# Fitting a nanobody to a DUF4276 family protein

A surface that mixes charged helices, hydrophobic side chains and a β-strand poses a chemical problem: a binder must displace water while replacing the hydrogen bonds that water supplies. Here that surface belongs to a DUF4276 family protein from Campylobacterota, possibly one domain of it. All structures and binding effects below are computed, and none is measured.

Target sequence: MSNVLIVESENDKFFIEALITNISANIEIGQPICAIDEYECLGGMSNLEERLRALTHRIIKGEIDRVGIIFDADAVGIEERTDQIQEKIDLIVAELPEESNKVKFFIYIQNSEGHGELETVLKAIKSEDAIVADCLESWQECLPDNKKLSSKEFDKFWIQIYQRYDCCTKKEQKQAGLKCNNEVSLKEKAIWNFDNKILNDLKKFLNELGDE

Starting nanobody: QVQLQESGGGLVAAGGSLRLSCAASGNTVSDYVIGWYRQAPGKERELVASIFSDGSTYYADSVKGRFTISRDNAKNTVYLAMASLKPEDTAVYYCAATNTYPLPSQLSSPKLYQYWGQGTQVTVSS

A model of the two together, with the target as the first chain:
């Protein structure tokens, strides 16, 4: 029996992998449903539906006990995103034989205060002084309205600057694309407070998903 | 797919007691999270109580200490025992089942529930 987790992006996978390293959880994290490097998970709900269908033969054979799903709240928020995911679960469950009704589904919506995405959460759990990155708030405020980054774009940029200029050495900055990205920072650097209480619900989700 | 049928509703005086039943057919009730929801006129459905596969329970603050959810696996039935009833408890009560296990922040969301009964009316007179 396997506990399977579906995530949107490779960066979501890196974050969860870093988080579960400190938790005794038995979770299979598959290939993310969206490509690395996308700012947006275009077709994310269709990709979720396709991934859920790809699991049905393992579910029918009794090989999967629990299926977890993590998506970003974005601007639509926790409730709307949860409803969208549940609609896809409902489609799949309706197609399963009655014997397969023992599979359990778990939904978590990545957010800070009800909205946002992974970078919103990472910004909230930083453990280093963000001297350079915090200057971006004034930079964004300075821009004309038609040149401002969206909240999502700004958080992603803020995290890139935090990792590169507040957390990497000058030597590492010469290879910032290789040394100062989300994968390296989450796996190899101590720049995140994984004990921050905003992660408590996510940790509870991961423990319940990985519980035997 | 599981089918749910509520019974036991009716008219009761304030301070009285009533027991609702949710009989399941087609599937084993203990394989689901079962929730009791209620909907008063002009209001949204709200969660009253839930019982999980492992037998653990949840209650809304408004009914805690007065209502008890339970499950009889031999009869494939979930019960809601309601005591110290108030006029505010007047509503249509629905039984619902889901394979999606709610986290504490999700408990009140009726859209997580895939299967619903037809409802039973509870009226508490003053």
């Amino acid at each position: 029996m396997s506990n399977v987790l579906i995530v949107e992006s490779e960066n979501d996978k890196f974050f969860i992998e870093a988080l579960i390293t400190n938790i005794s959880a038995n979770i299979e994290i598959g290939q993310p449903i969206c490509a690395i490097d996308e700012y947006e998970c275009l077709g994310g709900m269709s990709n979720l539906e396709e991934r859920l269908r790809a699991l049905t033969h393992r579910i029918i054979k009794g090989e999967i006990d629990r299926v977890g799903i993590i998506f970003d709240a974005d601007a639509v928020g926790i409730e709307e995103r949860t409803d969208q995911i549940q609609e896809k679960i409902d489609l799949i469950v309706a197609e399963l034989p009655e014997e397969s009704n023992k599979v359990k589904f778990f939904i978590y919506i990545q957010n800070s205060e009800g909205h946002g995405e992974l970078e919103t959460v990472l910004k909230a759990i930083k453990s280093e002084d963000a001297i350079v990155a915090d200057c971006l708030e004034s930079w964004q405020e300075c821009l004309p309205d038609n040149k401002k980054l969206s909240s999502k774009e700004f958080d992603k940029f803020w995290i890139q600057i935090y990792q590169r200029y507040d957390c990497c050495t000058k030597k590492e900055q010469k290879q910032a694309g290789l040394k100062c990205n989300n994968e390296v920072s989450l796996k190899e650097k101590a720049i995140w407070n994984f004990d921050n209480k905003i992660l408590n619900d996510l940790k509870k989700f991961l423990n319940e998903l990985g519980d035997e | 797919q599981v089918q749910l049928q509520e019974s036991g509703g009716g008219l009761v005086a304030a301070g009285g007691s009533l027991r609702l039943s949710c009989a399941a057919s087609g599937n084993t009730v203990s394989d689901y999270v079962i929730g009791w929801y209620r909907q008063a006129p002009g209001k949204e459905r709200e969660l009253v109580a839930s019982i999980f596969s492992d037998g653990s329970t949840y209650y809304a603050d408004s009914v805690k200490g007065r209502f008890t959810i339970s499950r009889d696996n031999a009869k494939n039935t979930v019960y809601l025992a309601m005591a110290s009833l108030k006029p505010e408890d007047t509503a249509v009560y629905y039984c619902a089942a889901t394979n999606t296990y709610p986290l504490p922040s999700q408990l009140s969301s009726p859209k997580l529930y895939q299967y619903w009964g037809q409802g039973t009316q509870v009226t508490v007179s003053s």

Numbering runs sequentially along each chain, not by an antibody scheme. Every round alters the nanobody and is compared with the template, the best design so far.

## CDR3 and its flanks

Problem: In round 1, what do p.Thr100Tyr and p.Pro104Leu do? Thr100 hydrogen-bonds to target Gln86 and packs against it, Phe105 and Ile107. Pro104 rests on target Lys204.

Solution: The predicted effect is strongly negative, and no reliable binding geometry emerges. Tyrosine may be too bulky for threonine's niche, or the loop may need proline's rigidity. The template stands.

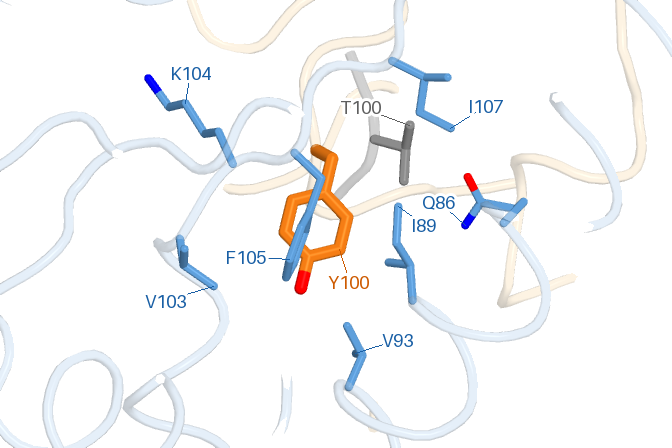
Substitution p.Thr100Tyr, overlaid on the template's pose near target Gln86, Phe105 and Ile107, with the old side chain gray, the new one orange and target residues blue. Each close-up shows one of several predicted models, with close polar atoms joined by dashes; the text follows the consensus of the predictions, so the two can differ.

Problem: Leu112 lies against target Gln86. How does round 2's p.Leu112Thr fare?

Solution: It is predicted to be highly deleterious and is dropped. The complex cannot be modelled with confidence, but the shorter, more polar threonine plausibly cannot reproduce leucine's fit.

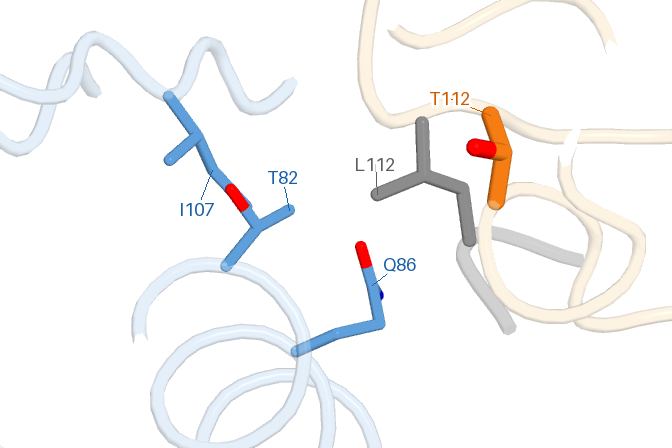
Substitution p.Leu112Thr beside target Thr82, Gln86 and Ile107.

Problem: Tyr101 pairs backbones with target Phe105 and packs on target Lys104 and Phe106, while Leu103 meets target Phe205. What follows from p.Tyr101Arg with p.Leu103Ile in round 3?

Solution: Predicted binding is far weaker, with no trustworthy pose, so neither is kept. Trading a ring for a charge could spoil the packing, as could isoleucine's different branching.

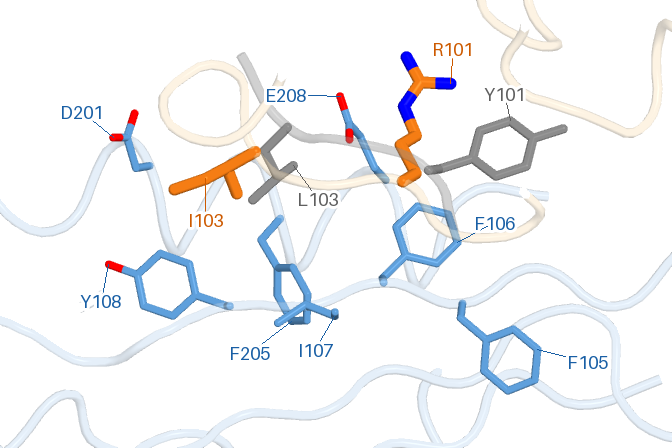
Substitutions p.Tyr101Arg and p.Leu103Ile near target Phe105, Phe106 and Phe205.

Problem: Round 4 combines p.Asn99Tyr and p.Leu103Thr. Asn99 hydrogen-bonds to the backbone of target Asn101, and both packs and pairs backbones with target Phe105. Leu103 touches target Phe205. What is the net effect?

Solution: The pair is predicted to be neutral, leaving the template unchanged. Tyr99 keeps the Phe105 contacts and gives up Asn101, but packs on target Ile89 and Val93 and hydrogen-bonds to target Asp90. Thr103 only grazes target Ile107 and Phe205, so a gain may cancel a loss.

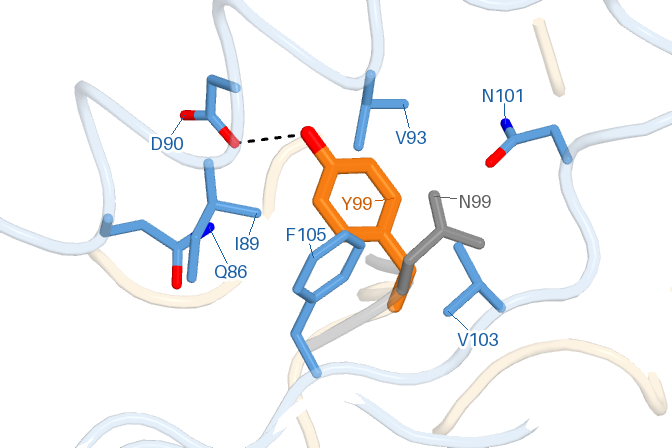
Substitution p.Asn99Tyr among target Ile89, Asp90, Val93 and Phe105.

Problem: Tyr32 in CDR1 hydrogen-bonds to target Asn101, and Leu112 packs on target Gln86. What happens with p.Tyr32Ala and p.Leu112Phe in round 5?

Solution: They are expected to hurt badly and are discarded. The binder's placement becomes uncertain. Alanine cannot make tyrosine's hydrogen bond and phenylalanine may fit poorly, but their shares cannot be separated.

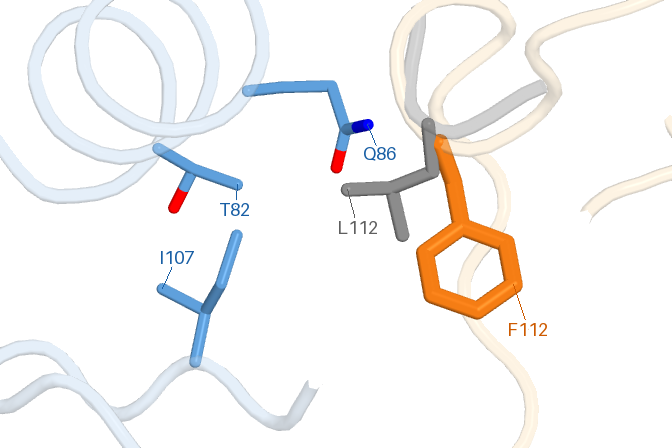
Substitution p.Leu112Phe, overlaid on the template's pose near target Thr82, Gln86 and Ile107.

Problem: Round 6 pairs p.Leu112Phe with p.Tyr101Phe, removing the hydroxyl from the ring that meets target Lys104 and Phe106. How does this combination do?

Solution: Again the predicted effect is strongly negative, no dependable pose appears, and the template stays. Suspicion falls on Phe112, common to both rounds, though the hydroxyl might also matter.

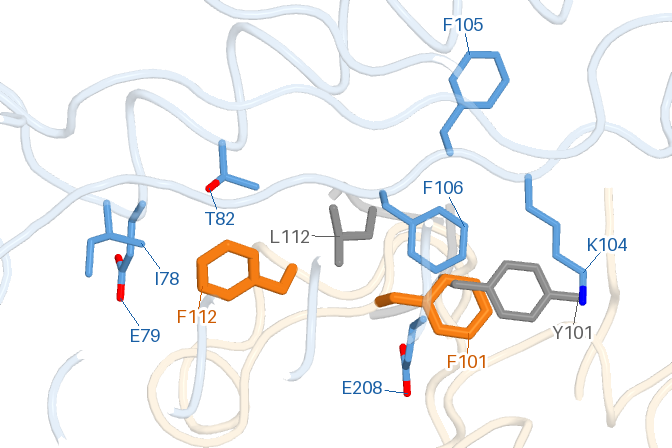
Substitutions p.Tyr101Phe and p.Leu112Phe with target Thr82, Lys104, Phe106 and Glu208.

Problem: Leu112 contacts target Gln86, and Gln114 hydrogen-bonds to target Asp90. What do p.Leu112Pro and p.Gln114Asn bring in round 7?

Solution: They are expected to reduce affinity and are not retained. Both contacts survive, and Leu103 and Ser105 gain others around target Asp201. However, Tyr32 loses its bond to target Asn101, and Gln106 its bond to the backbone of target Ile107. Proline may reshape the loop unfavorably.

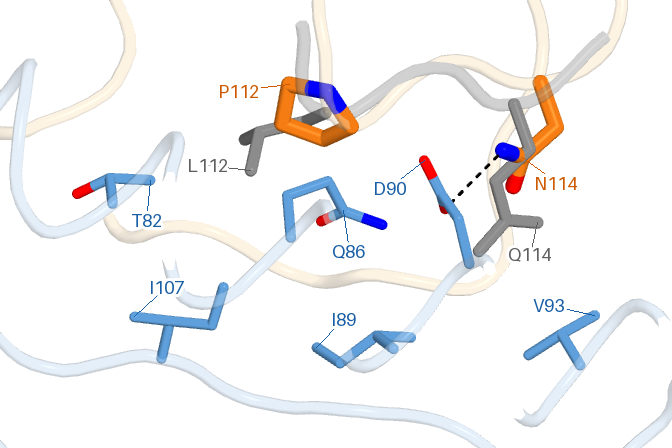
Substitutions p.Leu112Pro and p.Gln114Asn near target Gln86 and Asp90.

## Around the target's strand

Problem: Neither Val33 in CDR1 nor Pro110 in CDR3 holds a lasting target contact. What comes of p.Val33Ile and p.Pro110Leu in round 8?

Solution: The pair is predicted to be beneficial, and both enter the template. Ile33 reaches target Lys104, while Leu110 makes no stable contact. Asp31 swaps its salt bridge with target Lys102 for packing, and its backbone bonds to Lys104. Isoleucine's extra carbon may help, but releasing the proline could too.

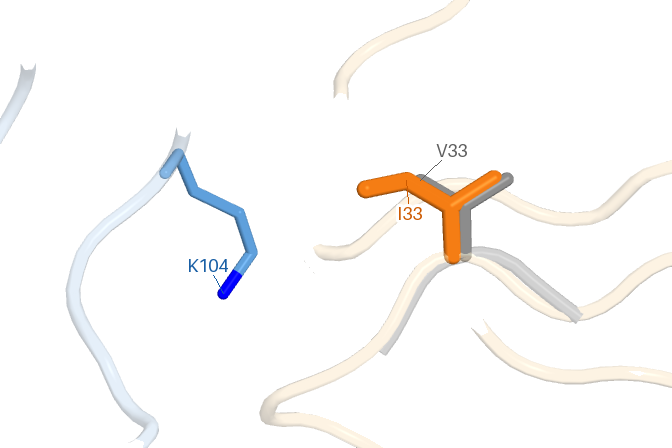
Substitution p.Val33Ile beside target Lys104.

Problem: Pro102 has no persistent target contact either. What does p.Pro102Val do in round 9?

Solution: Predicted binding is stronger, and Val102 joins the template. It merely brushes target Ile107, but the pose shifts. Tyr101 now pairs backbones with Ile107 and packs on target Phe205, and Leu103 meets target Tyr108. In CDR1, Asn27 loses a bond to target Glu98, and Asp31 loses Lys102 and Lys104. Valine suits extended backbones, so it probably lets CDR3 follow the strand further.

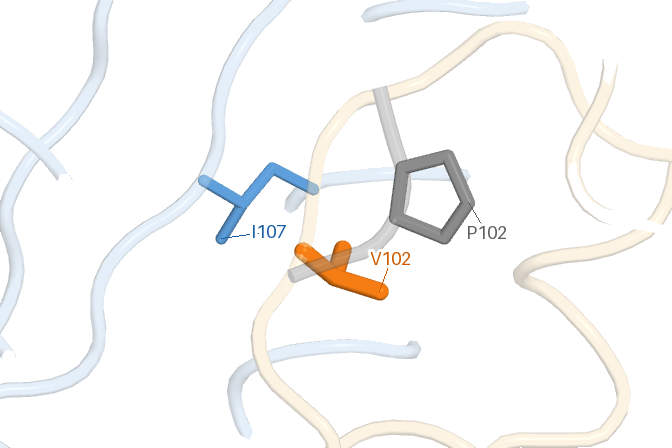
Substitution p.Pro102Val beside target Ile107.

Problem: Gln106 now packs on target Ile78 and hydrogen-bonds to target Thr82 and the Ile107 backbone. What is the effect of p.Gln106Thr in round 10?

Solution: It is expected to hurt, so glutamine stays. Thr106 keeps Ile78 but loses both hydrogen bonds, despite some new packing elsewhere. It is likely too short to bridge helix and strand.

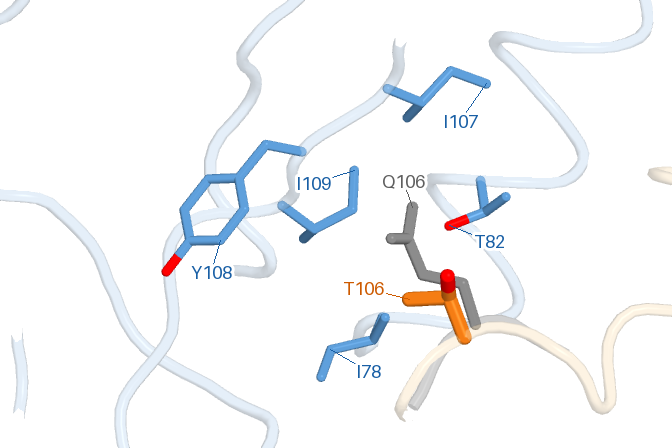
Substitution p.Gln106Thr among target Ile78, Thr82 and Ile107.

## The helical face and the periphery

Problem: Thr98 skims target Gln86, while Ser109 packs on target Thr82 and hydrogen-bonds to target Asp83. How do p.Thr98Ser and p.Ser109Asn fare in round 11?

Solution: They are expected to reduce affinity sharply and are set aside. Ser98 loses touch, and Asn109 keeps only the Asp83 bond. Gln106 loses both hydrogen bonds and Tyr101 leaves target Phe205, suggesting that one or both substitutions unseat the loop.

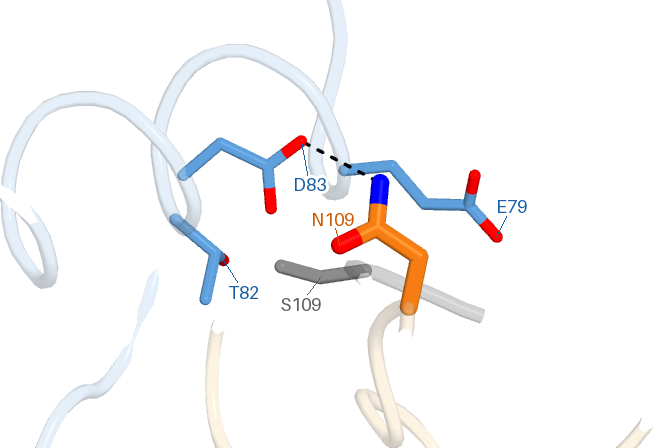
Substitution p.Ser109Asn near target Glu79, Thr82 and Asp83.

Problem: Ile34 in CDR1 and Phe52 in CDR2 make no steady contact with the target. What do p.Ile34Met and p.Phe52Tyr do in round 12?

Solution: The predicted effect is positive, and the template takes both. Neither engages the target, though Asp31 regains its backbone bond to target Lys104. The contacts explain little here, and an indirect effect on loop position is only a guess.

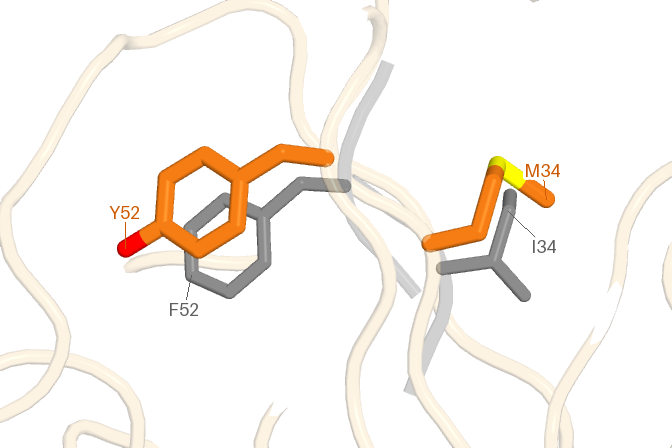
Substitutions p.Ile34Met and p.Phe52Tyr, with no target residue close enough to draw.

Problem: Besides that Asp31 bond, the template has Ser108 packing on target Glu79. What results from p.Asp31Glu and p.Ser108Tyr in round 13?

Solution: Predicted binding is about the same, and neither is adopted. Glu31 keeps the bond, which uses its backbone rather than its side chain. Tyr108 scarcely meets Glu79, so its ring apparently adds little.

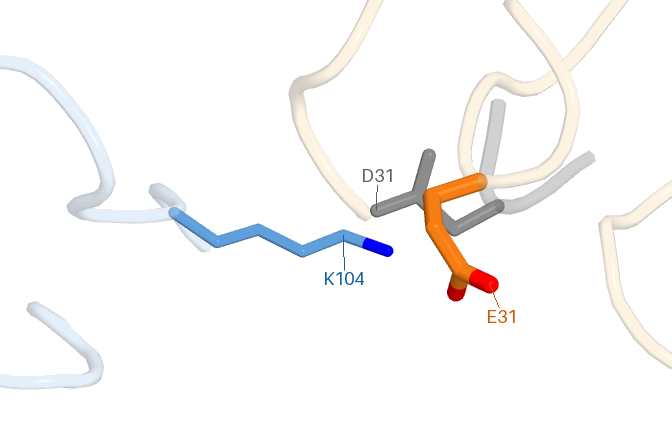
Substitution p.Asp31Glu beside target Lys104.

Problem: Ser105 lightly touches target Ile78, and Leu112 now only brushes target Asp83 and Gln86. What about p.Ser105Pro with p.Leu112Ala in round 14?

Solution: The pair is predicted to be strongly deleterious and is rejected. Pro105 grazes target Asp201, and Ala112 target Thr82 and Gln86. New contacts include a salt bridge from Asp54 to target Lys204, but Gln106 loses target Ile107 and Ile109, and Asp31 its backbone bond. Either substitution could be distorting CDR3.

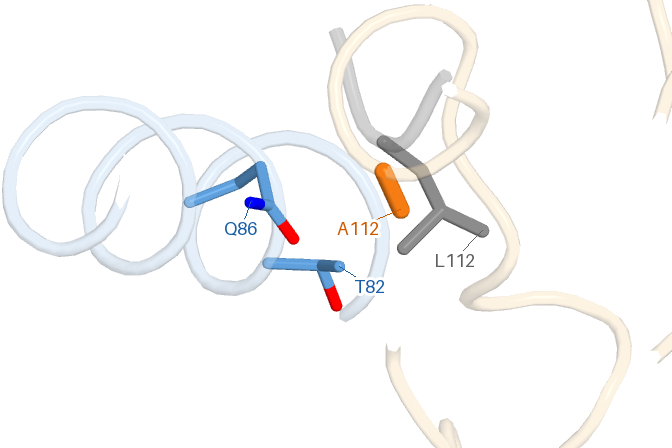
Substitution p.Leu112Ala near target Thr82 and Gln86.

Problem: Round 15 makes p.Leu112Phe alone, at that same light contact with target Asp83 and Gln86. What happens?

Solution: Predicted binding is much weaker, so leucine remains. Phe112 packs on Gln86, while Gln106 loses target Ile109, a small change for so large a penalty. Since smaller replacements also fare poorly, leucine's particular shape may support the loop.

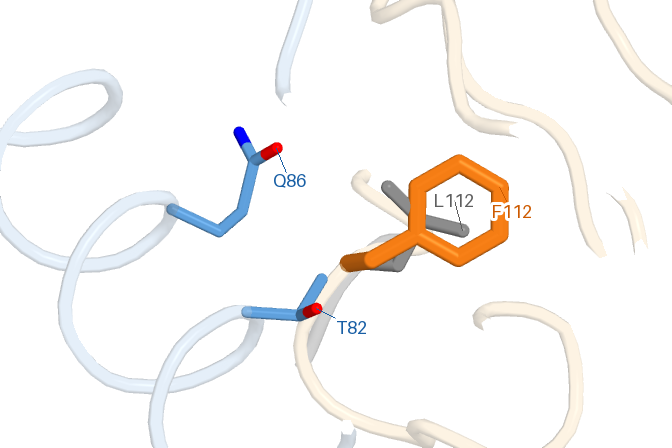
Substitution p.Leu112Phe near target Thr82 and Gln86.

## The whole interface

The best design is the round 12 template, carrying p.Val33Ile, p.Ile34Met, p.Phe52Tyr, p.Pro102Val and p.Pro110Leu. Its predicted binding is far stronger than the start's, and its interface is modelled with confidence.

Final nanobody: QVQLQESGGGLVAAGGSLRLSCAASGNTVSDYIMGWYRQAPGKERELVASIYSDGSTYYADSVKGRFTISRDNAKNTVYLAMASLKPEDTAVYYCAATNTYVLPSQLSSLKLYQYWGQGTQVTVSS

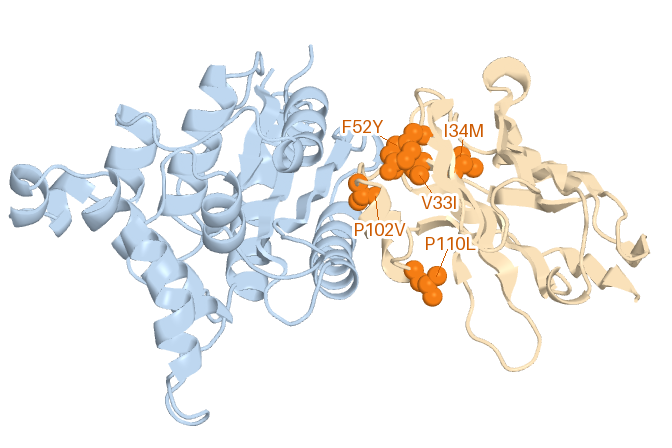
The final complex, with the target pale blue, the binder pale orange and side chains that differ from the start as orange spheres.

The predictions favor a CDR3 that pairs with the target's strand at Phe105 and Ile107, with valine rather than proline at binder position 102. Small, polar Thr100 bonds to target Gln86, aromatic Tyr101 covers target Phe106, Phe205 and Glu208, and hydrophobic Leu103 packs on target Tyr108, Asp201 and Lys204. The long amide of Gln106 links target Thr82 to the strand. Along the acidic helix, small Ser108 and Ser109 meet target Glu79 and Asp83, while positively charged Lys111 forms a salt bridge with target Glu87.

The predictions disfavor shortening Gln106 or replacing Leu112, and, less certainly because these substitutions come in pairs, bulk at binder position 100 or charge at 101. They favor keeping the central contacts intact and varying residues that have no steady contact of their own.